# Side-chain changes in a minibinder for a pyridoxamine 5'-phosphate oxidase domain protein

The target is a Paenibacillaceae protein containing a pyridoxamine 5'-phosphate oxidase N-terminal domain: MADHMTSLSQPIMDTLQQETFVVLNTIDSETGNITANAISWITAPSPEKLRIAIDRRSRLINNIQTNERVTVSLFAAGSFYSIQGRAKIIQEQMDEVAIKLACIEVEIDAVWDSMFYGSRITAPPEYERTYDQRAADKLDAQVFAALKKPSC

The starting binder has 63 residues: HYSVDFAALKTLDDIRREIFKVLAQLFEAEEKHEEQGIDLTEDIPILRKLLDEVPDFYFENNQ

Backbone model:
Amino acid sequence: MADHMTSLSQPIMDTLQQETFVVLNTIDSETGNITANAISWITAPSPEKLRIAIDRRSRLINNIQTNERVTVSLFAAGSFYSIQGRAKIIQEQMDEVAIKLACIEVEIDAVWDSMFYGSRITAPPEYERTYDQRAADKLDAQVFAALKKPSC
Amino acid sequence: HYSVDFAALKTLDDIRREIFKVLAQLFEAEEKHEEQGIDLTEDIPILRKLLDEVPDFYFENNQ
Repeated sequence: MADHMTSLSQPIMDTLQQETFVVLNTIDSETGNITANAISWITAPSPEKLRIAIDRRSRLINNIQTNERVTVSLFAAGSFYSIQGRAKIIQEQMDEVAIKLACIEVEIDAVWDSMFYGSRITAPPEYERTYDQRAADKLDAQVFAALKKPSC
Repeated sequence: HYSVDFAALKTLDDIRREIFKVLAQLFEAEEKHEEQGIDLTEDIPILRKLLDEVPDFYFENNQ
């Protein structure tokens, strides 16, 4: 039996449908360092794929273009998961979003339950908005609507 | 009129706040124009331009 899954479980899918954030890990295009960034604009269009919105001006775009291999880490179902995959820019600028965001699709290669022995997560991290709440909610709605389109 | 004092934006958080301030102004203008019939045809393009310029400033200074 494999010690990892090759697609998202339903509990992970359910977590990604709620307001949450993940950590996107990439290789820095200039230094080769492992980098980590908190990302909230993420959805799973299927158990085999993730979609992420990133500002097209971000250094993360260069990182993905230089090295497609990424890891997405999240807390879900009382555990910690590491999702390994290959990232591709499938839309350089998504339509009907007030800011200029690229759509990144990740083809999932492996899903690891990477929790340390003998423990479970009882209180996963939460975040709050610190700016105009109504504007933040509307922008989020635009982004998630765009991420759900067949071609972003 | 709408403007951004870039010299006053000292921290990463200042810039992030300014993005959302402009975003809120744009959404309010669009709502007034579309739903209340208020003529904001000159305002909306200015706000869209600012919503391009502030993120440009953010990514030029804080990546």

The binder's first helix lies against target loop residues Y131 and D132 and the helix that follows, from A135 to Q142. Its second helix meets the target's D55, R57 and S58 and a loop carrying A98, I99 and K100. All structures and binding changes described here are computed predictions, not observations. Each mutant is made from, and compared with, the best design so far, called the template. Mutated positions always belong to the binder.

(1) The first mutant has F to W at position 20, in the first helix, and I to E at position 46, in the second. F20 packs against target Y131, A136 and L139, while I46 has no stable target contact. Per the model, binding moves downward, and the starting design remains the template. W20 adds target A135 to its contacts as binder L23 loses it, and E46 stays clear of the target. Either mutation could be responsible.

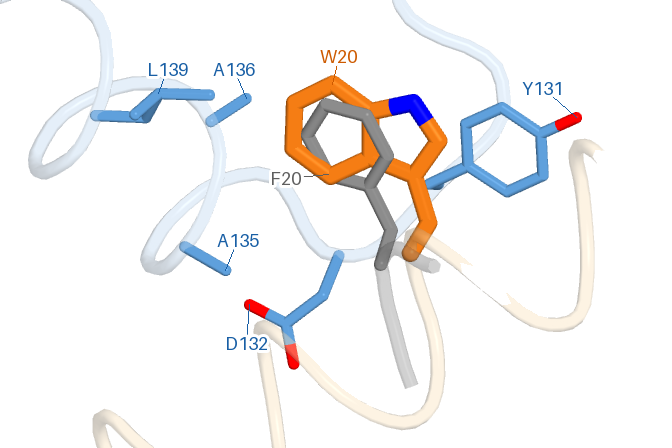
F to W at position 20 beside target Y131, A135, A136 and L139, with the old side chain gray, the new one orange and target residues blue. In every panel, a dashed line is a polar contact in that particular model; the text goes by what most predictions agree on, which may be fewer bonds.

(2) Next come E to D at position 28 and P to I at position 55. E28 makes no lasting target contact, and P55, in the second helix, rests on target R57. Predicted binding rises, and this mutant becomes the template. I55 keeps R57 and also reaches target I99, although binder L51 loses target A98. Isoleucine probably extends the nonpolar contact and suits a helix better than proline, but a contribution from D28, which makes no stable contact, cannot be excluded.

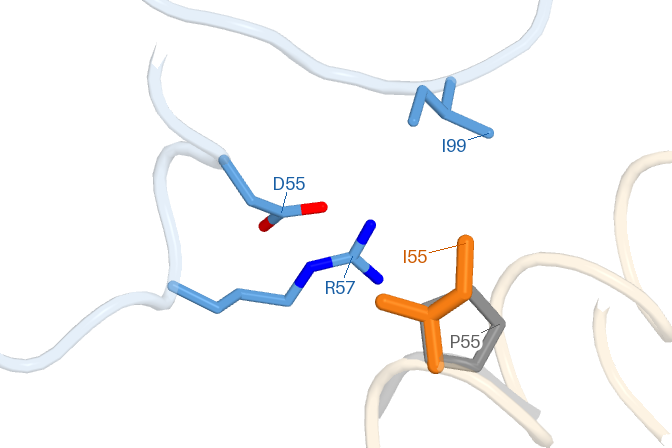
P to I at position 55, with target D55, R57 and I99.

(3) This mutant combines E to D at position 31 with Q to M at position 63. E31, in the first helix, forms a salt bridge with target R134, and the terminal Q63 now only grazes target R59. Modeling suggests that the binder retains about the same affinity, so the template is kept. D31 pairs with both R134 and target K138, while M63 has no stable contact. The shorter acid appears to serve as well as the longer one.

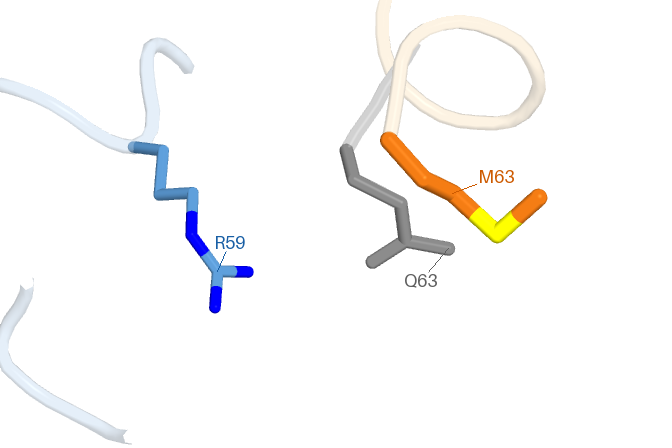
Q to M at position 63, near target R59.

(4) The mutations are A to T at position 24 and D to R at position 52. A24, in the first helix, packs against target D132. D52, in the second, forms salt bridges with target R57 and K100 and a backbone hydrogen bond to R57. In the model, binding moves sharply downward, and the template stands. T24 gains a hydrogen bond to D132, but R52 loses the aspartate's interactions and puts a positive charge near K100. Charge reversal at this basic patch is the likelier cause.

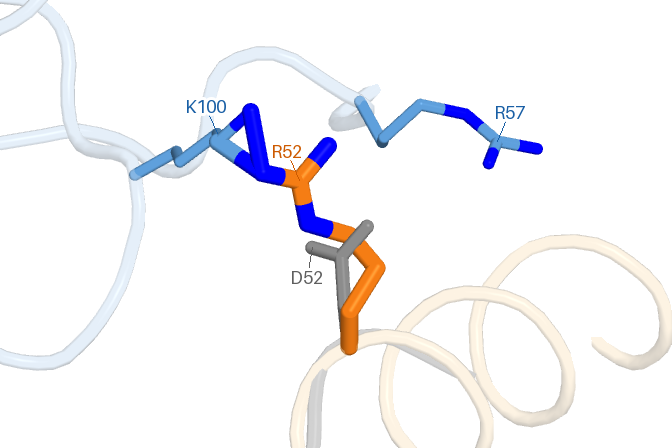
D to R at position 52, with target R57 and K100.

(5) Here F to M at position 27 accompanies I to L at position 55. F27, in the first helix, contacts target A98, A135, K138, L139 and Q142, and I55 contacts target R57 and I99. Computed binding stays about level, and neither mutation is adopted. M27 gives up A98 and Q142, while L55 keeps both partners. Similar nonpolar side chains seem able to stand in at these positions.

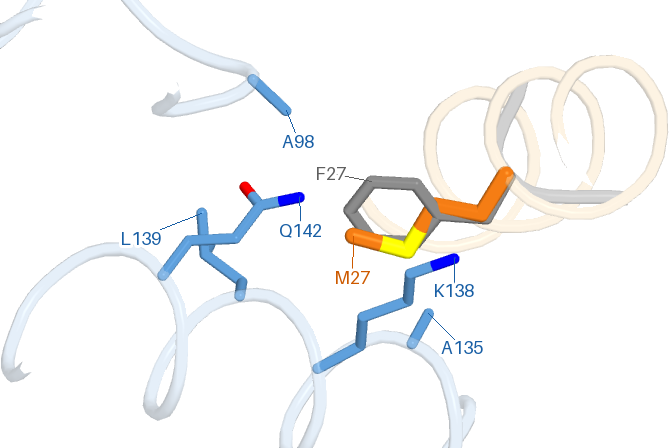
F to M at position 27, with target A98, A135, K138, L139 and Q142.

(6) This mutant carries D to N at position 13 and Q to K at position 63. D13, in the first helix, packs against and hydrogen-bonds to target Y131, and Q63 brushes target R59. Modeling suggests that affinity is essentially retained, and the template is unchanged. N13 hardly meets Y131, and K63 has no stable contact, so neither original interaction appears essential.

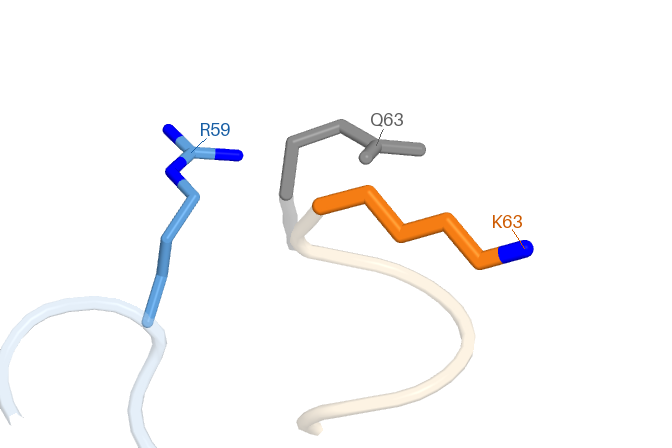
Q to K at position 63, near target R59.

(7) The next pair is I to Y at position 55 and Q to V at position 63. I55 lies against target R57 and I99, and Q63 at the edge of target R59. Per the model, binding moves downward, so both mutations are dropped. Y55 keeps the same partners, V63 packs against R59, and binder L51 regains target A98. These contacts do not explain the loss, though a bulky ring may fit position 55 less well than isoleucine or leucine.

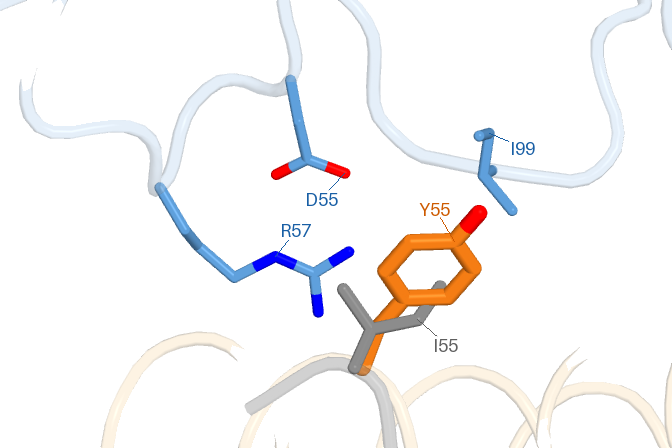
I to Y at position 55, with target D55, R57 and I99.

(8) Two aromatic residues change, F to K at position 27 and F to N at position 59. F27 spans target A98 and the helix around L139, while F59, in the second helix, covers target D55, R57 and S58. Predicted binding drops steeply, and the template is kept. The mutant cannot be placed reliably on the target, so its contacts are unknown. Plausibly, both helices lose nonpolar packing, and K27 may also be repelled by target K138.

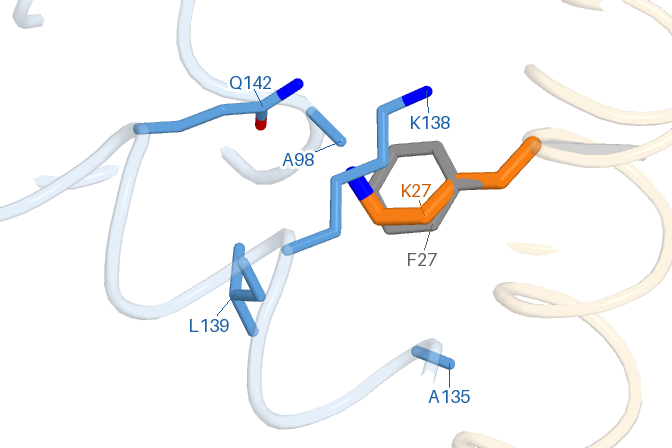
F to K at position 27, overlaid on the template's pose with target A98, A135, K138, L139 and Q142.

(9) This mutant has F to I at position 20 and Q to Y at position 63. In the template, F20 contacts target Y131 and A136, and Q63 scarcely reaches target R59. Modeling suggests that the binder keeps roughly its affinity, and the template stays. I20 holds Y131 but exchanges A136 for target D132. Y63 packs against R59 and hydrogen-bonds to the target's D28. Both mutations may be neutral, or a gain at one may offset a loss at the other.

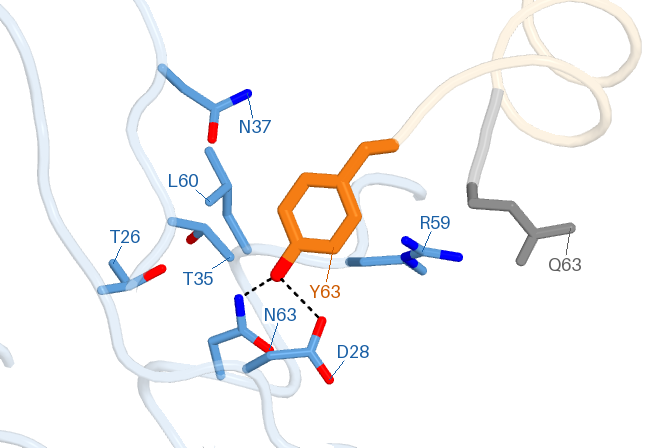
Q to Y at position 63, with target residues including D28, R59 and L60.

(10) Both mutations lie in the first helix, L to D at position 23 and E to L at position 31. L23 packs against target A135 and L139, and E31 pairs with target R134. In the model, binding moves far downward, leaving the template in place. No dependable binding arrangement emerges. Burying an acid against nonpolar residues is probably costly, and leucine cannot form the salt bridge, but the two effects cannot be separated.

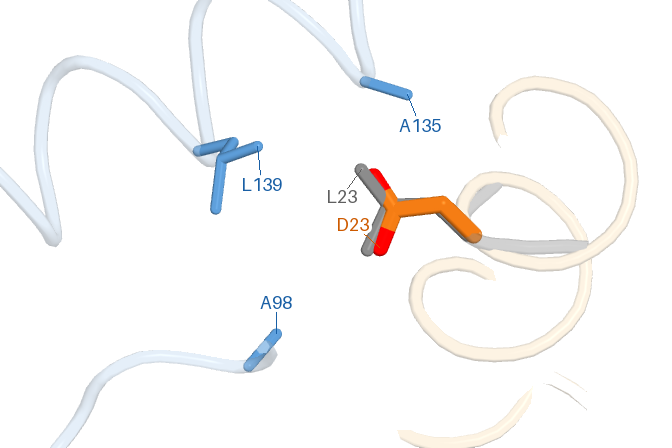
L to D at position 23, overlaid on the template's pose with target A98, A135 and L139.

(11) Here L to F at position 26 joins E to Y at position 31. L26, in the first helix, makes only glancing contact with target A98, while E31 bridges to target R134. Computed binding drops greatly, and neither mutation is kept. The mutant's position on the target is uncertain. The ring at position 26 may crowd the interface or the binder's own core, and tyrosine lacks the charge that complements R134.

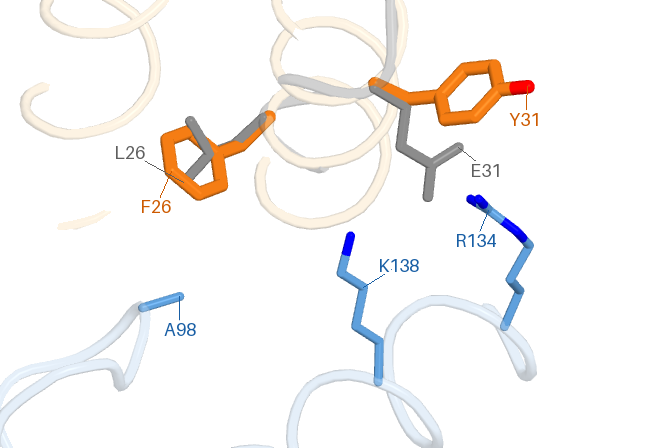
E to Y at position 31 and L to F at position 26, overlaid on the template's pose with target A98, R134 and K138.

(12) The same positions receive L to H at position 26 and E to T at position 31, replacing the light contact with target A98 and the salt bridge to target R134. Modeling suggests that the binder loses much of its affinity, and the template stands. Again there is no reliable placement. All three mutants lacking an acid at position 31 fare badly, whereas the aspartate mutant holds level. This suggests that the charge matters, although each of the three also replaces a nearby leucine.

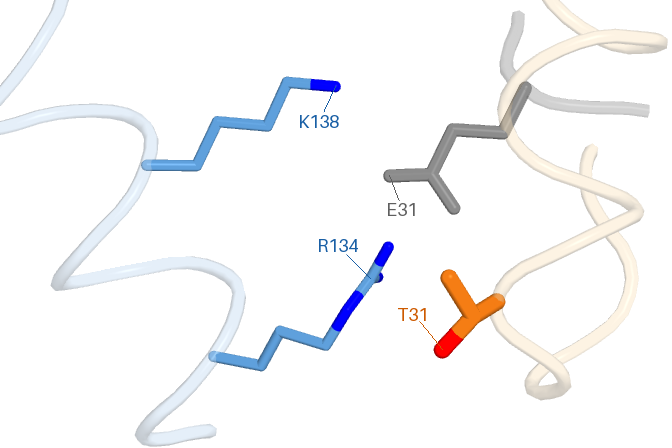
E to T at position 31, overlaid on the template's pose with target R134 and K138.

(13) This mutant pairs D to V at position 13 with A to I at position 24. D13 hydrogen-bonds to and packs against target Y131, and A24 rests on target D132. Per the model, binding moves downward, and the template is retained. V13 loses touch with the target, I24 still meets D132, and binder L51 picks up target A98. Since weakening the Y131 contact is tolerated in mutant 6, the branched side chain beside D132 may be the greater burden.

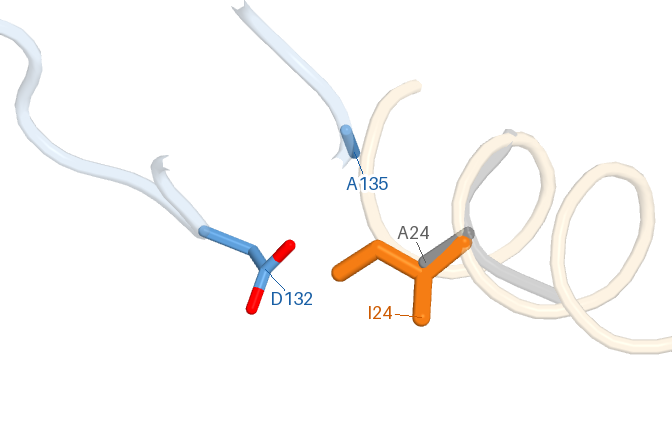
A to I at position 24, with target D132 and A135.

(14) The mutations are R to E at position 16 and F to W at position 20, a helical turn apart. Both original residues pack against target Y131, and F20 also touches target A136. Predicted binding rises, and this mutant becomes the template. E16 remains against Y131, while W20 adds target A135 and L139, perhaps covering the nonpolar surface more fully. Yet W20 makes the same contacts in mutant 1, so the different outcome may reflect E16, the absence of E46 or the changed template.

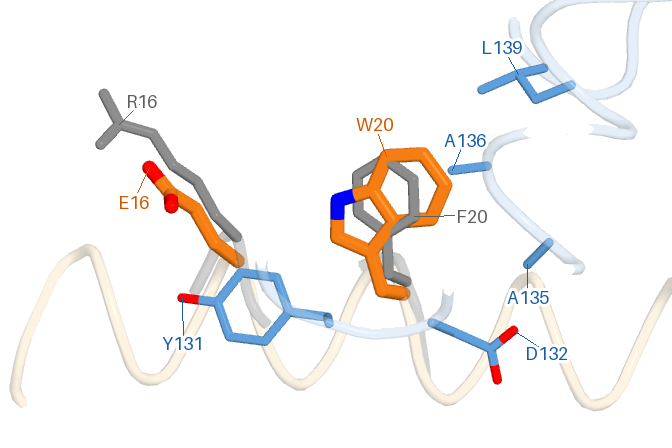
F to W at position 20 and R to E at position 16, with target Y131, D132, A135, A136 and L139.

(15) Next are T to D at position 41 and F to Y at position 59. T41 sits in a loop without stable target contact, and F59 lies on target D55, R57 and S58. Modeling suggests that the binder retains about the same affinity, so the template is kept. D41 stays clear of the target, Y59 preserves the ring's contacts, and binder E16 gains a hydrogen bond to target Y131. The added hydroxyl at position 59 seems to be accommodated without clear benefit.

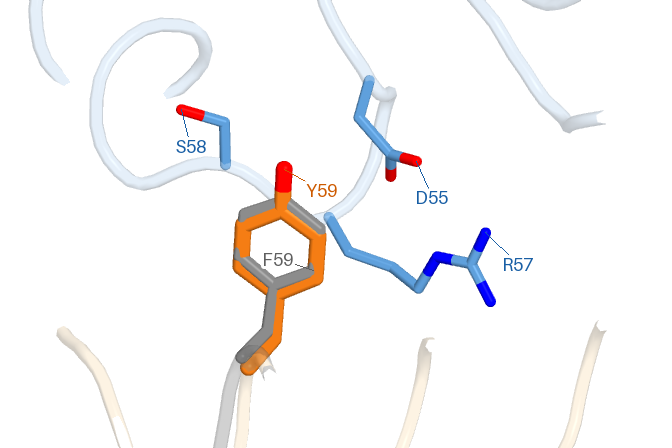
F to Y at position 59, with target D55, R57 and S58.

(16) This mutant has L to F at position 23 and Q to R at position 63. L23 now packs against target L139 alone, and Q63 skims target R59. In the model, binding moves downward, and neither mutation is adopted. F23 reaches target I99 as well as L139, R63 only grazes R59, and binder D13 and E16 gain hydrogen bonds to target Y131. The added contacts leave the loss unexplained, though the ring may be too bulky or the arginine poorly suited to R59.

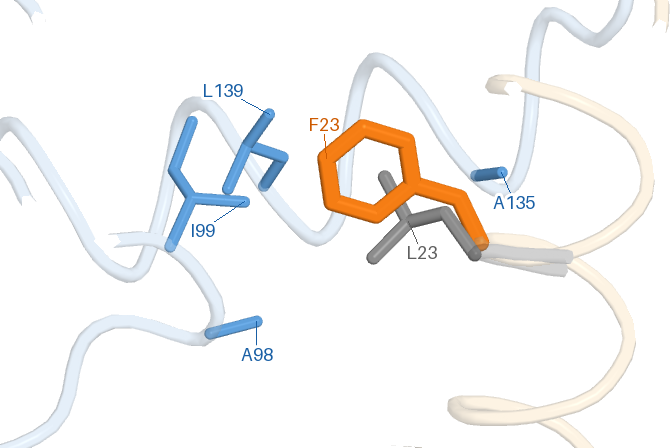
L to F at position 23, with target A98, I99, A135 and L139.

(17) Here E to Q at position 16 accompanies R to E at position 48. E16 packs against target Y131, and R48, in the second helix, has no stable target contact. Computed binding stays about level, and the template is unchanged. Q16 keeps the packing, E48 remains out of contact, and binder D13 gains packing and a hydrogen bond with Y131. Position 16 apparently does not require a negative charge.

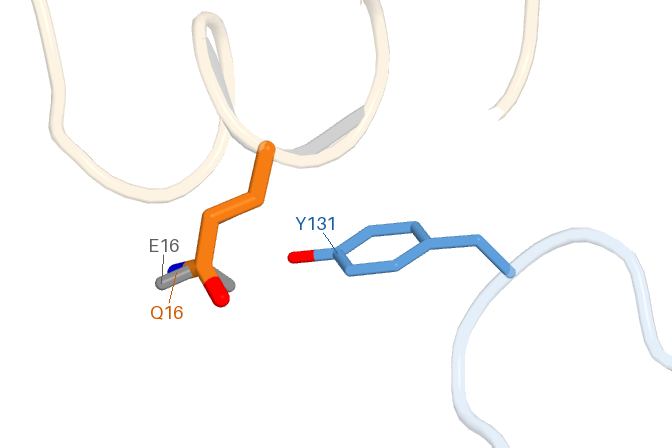
E to Q at position 16, beside target Y131.

The best design is mutant 14, which carries E16, W20, D28 and I55 in place of the starting residues. It is predicted to bind far better than the starting design, with a confidently modeled interface.

Its sequence is: HYSVDFAALKTLDDIEREIWKVLAQLFDAEEKHEEQGIDLTEDIPILRKLLDEVIDFYFENNQ

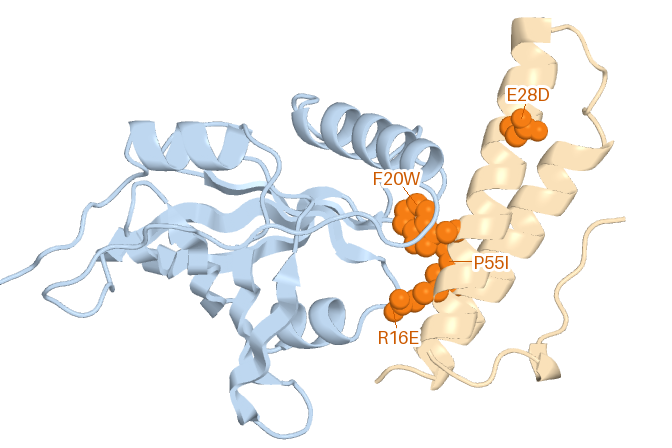
The final complex, with the target pale blue, the binder pale orange and the side chains that differ from the start as orange spheres.

For this target, the predictions favor a nonpolar face on the binder's first helix. W20, L23 and F27 converge on target L139, with methionine tolerated at position 27, while D13, E16, R17 and W20 gather around target Y131. Alanine is preferred at position 24, beside target D132. An acid at position 31 and leucine at position 26 are safest retained, although neither is a steady contact in the final complex.

On the second helix, the predictions favor acids facing the target's basic patch, with D52 pairing with R57 and K100, and D56 with R57. L51 and an isoleucine or leucine at position 55 cover target I99, and phenylalanine or tyrosine at position 59 lies across target D55, R57 and S58. Position 63 accepts varied side chains without evident gain. Because the mutations come in pairs, individual effects remain inferences, but the predictions weigh against a positive charge at position 52, charged residues at 23 or 27, a small polar residue at 59, and added bulk at 23, 24 or 55.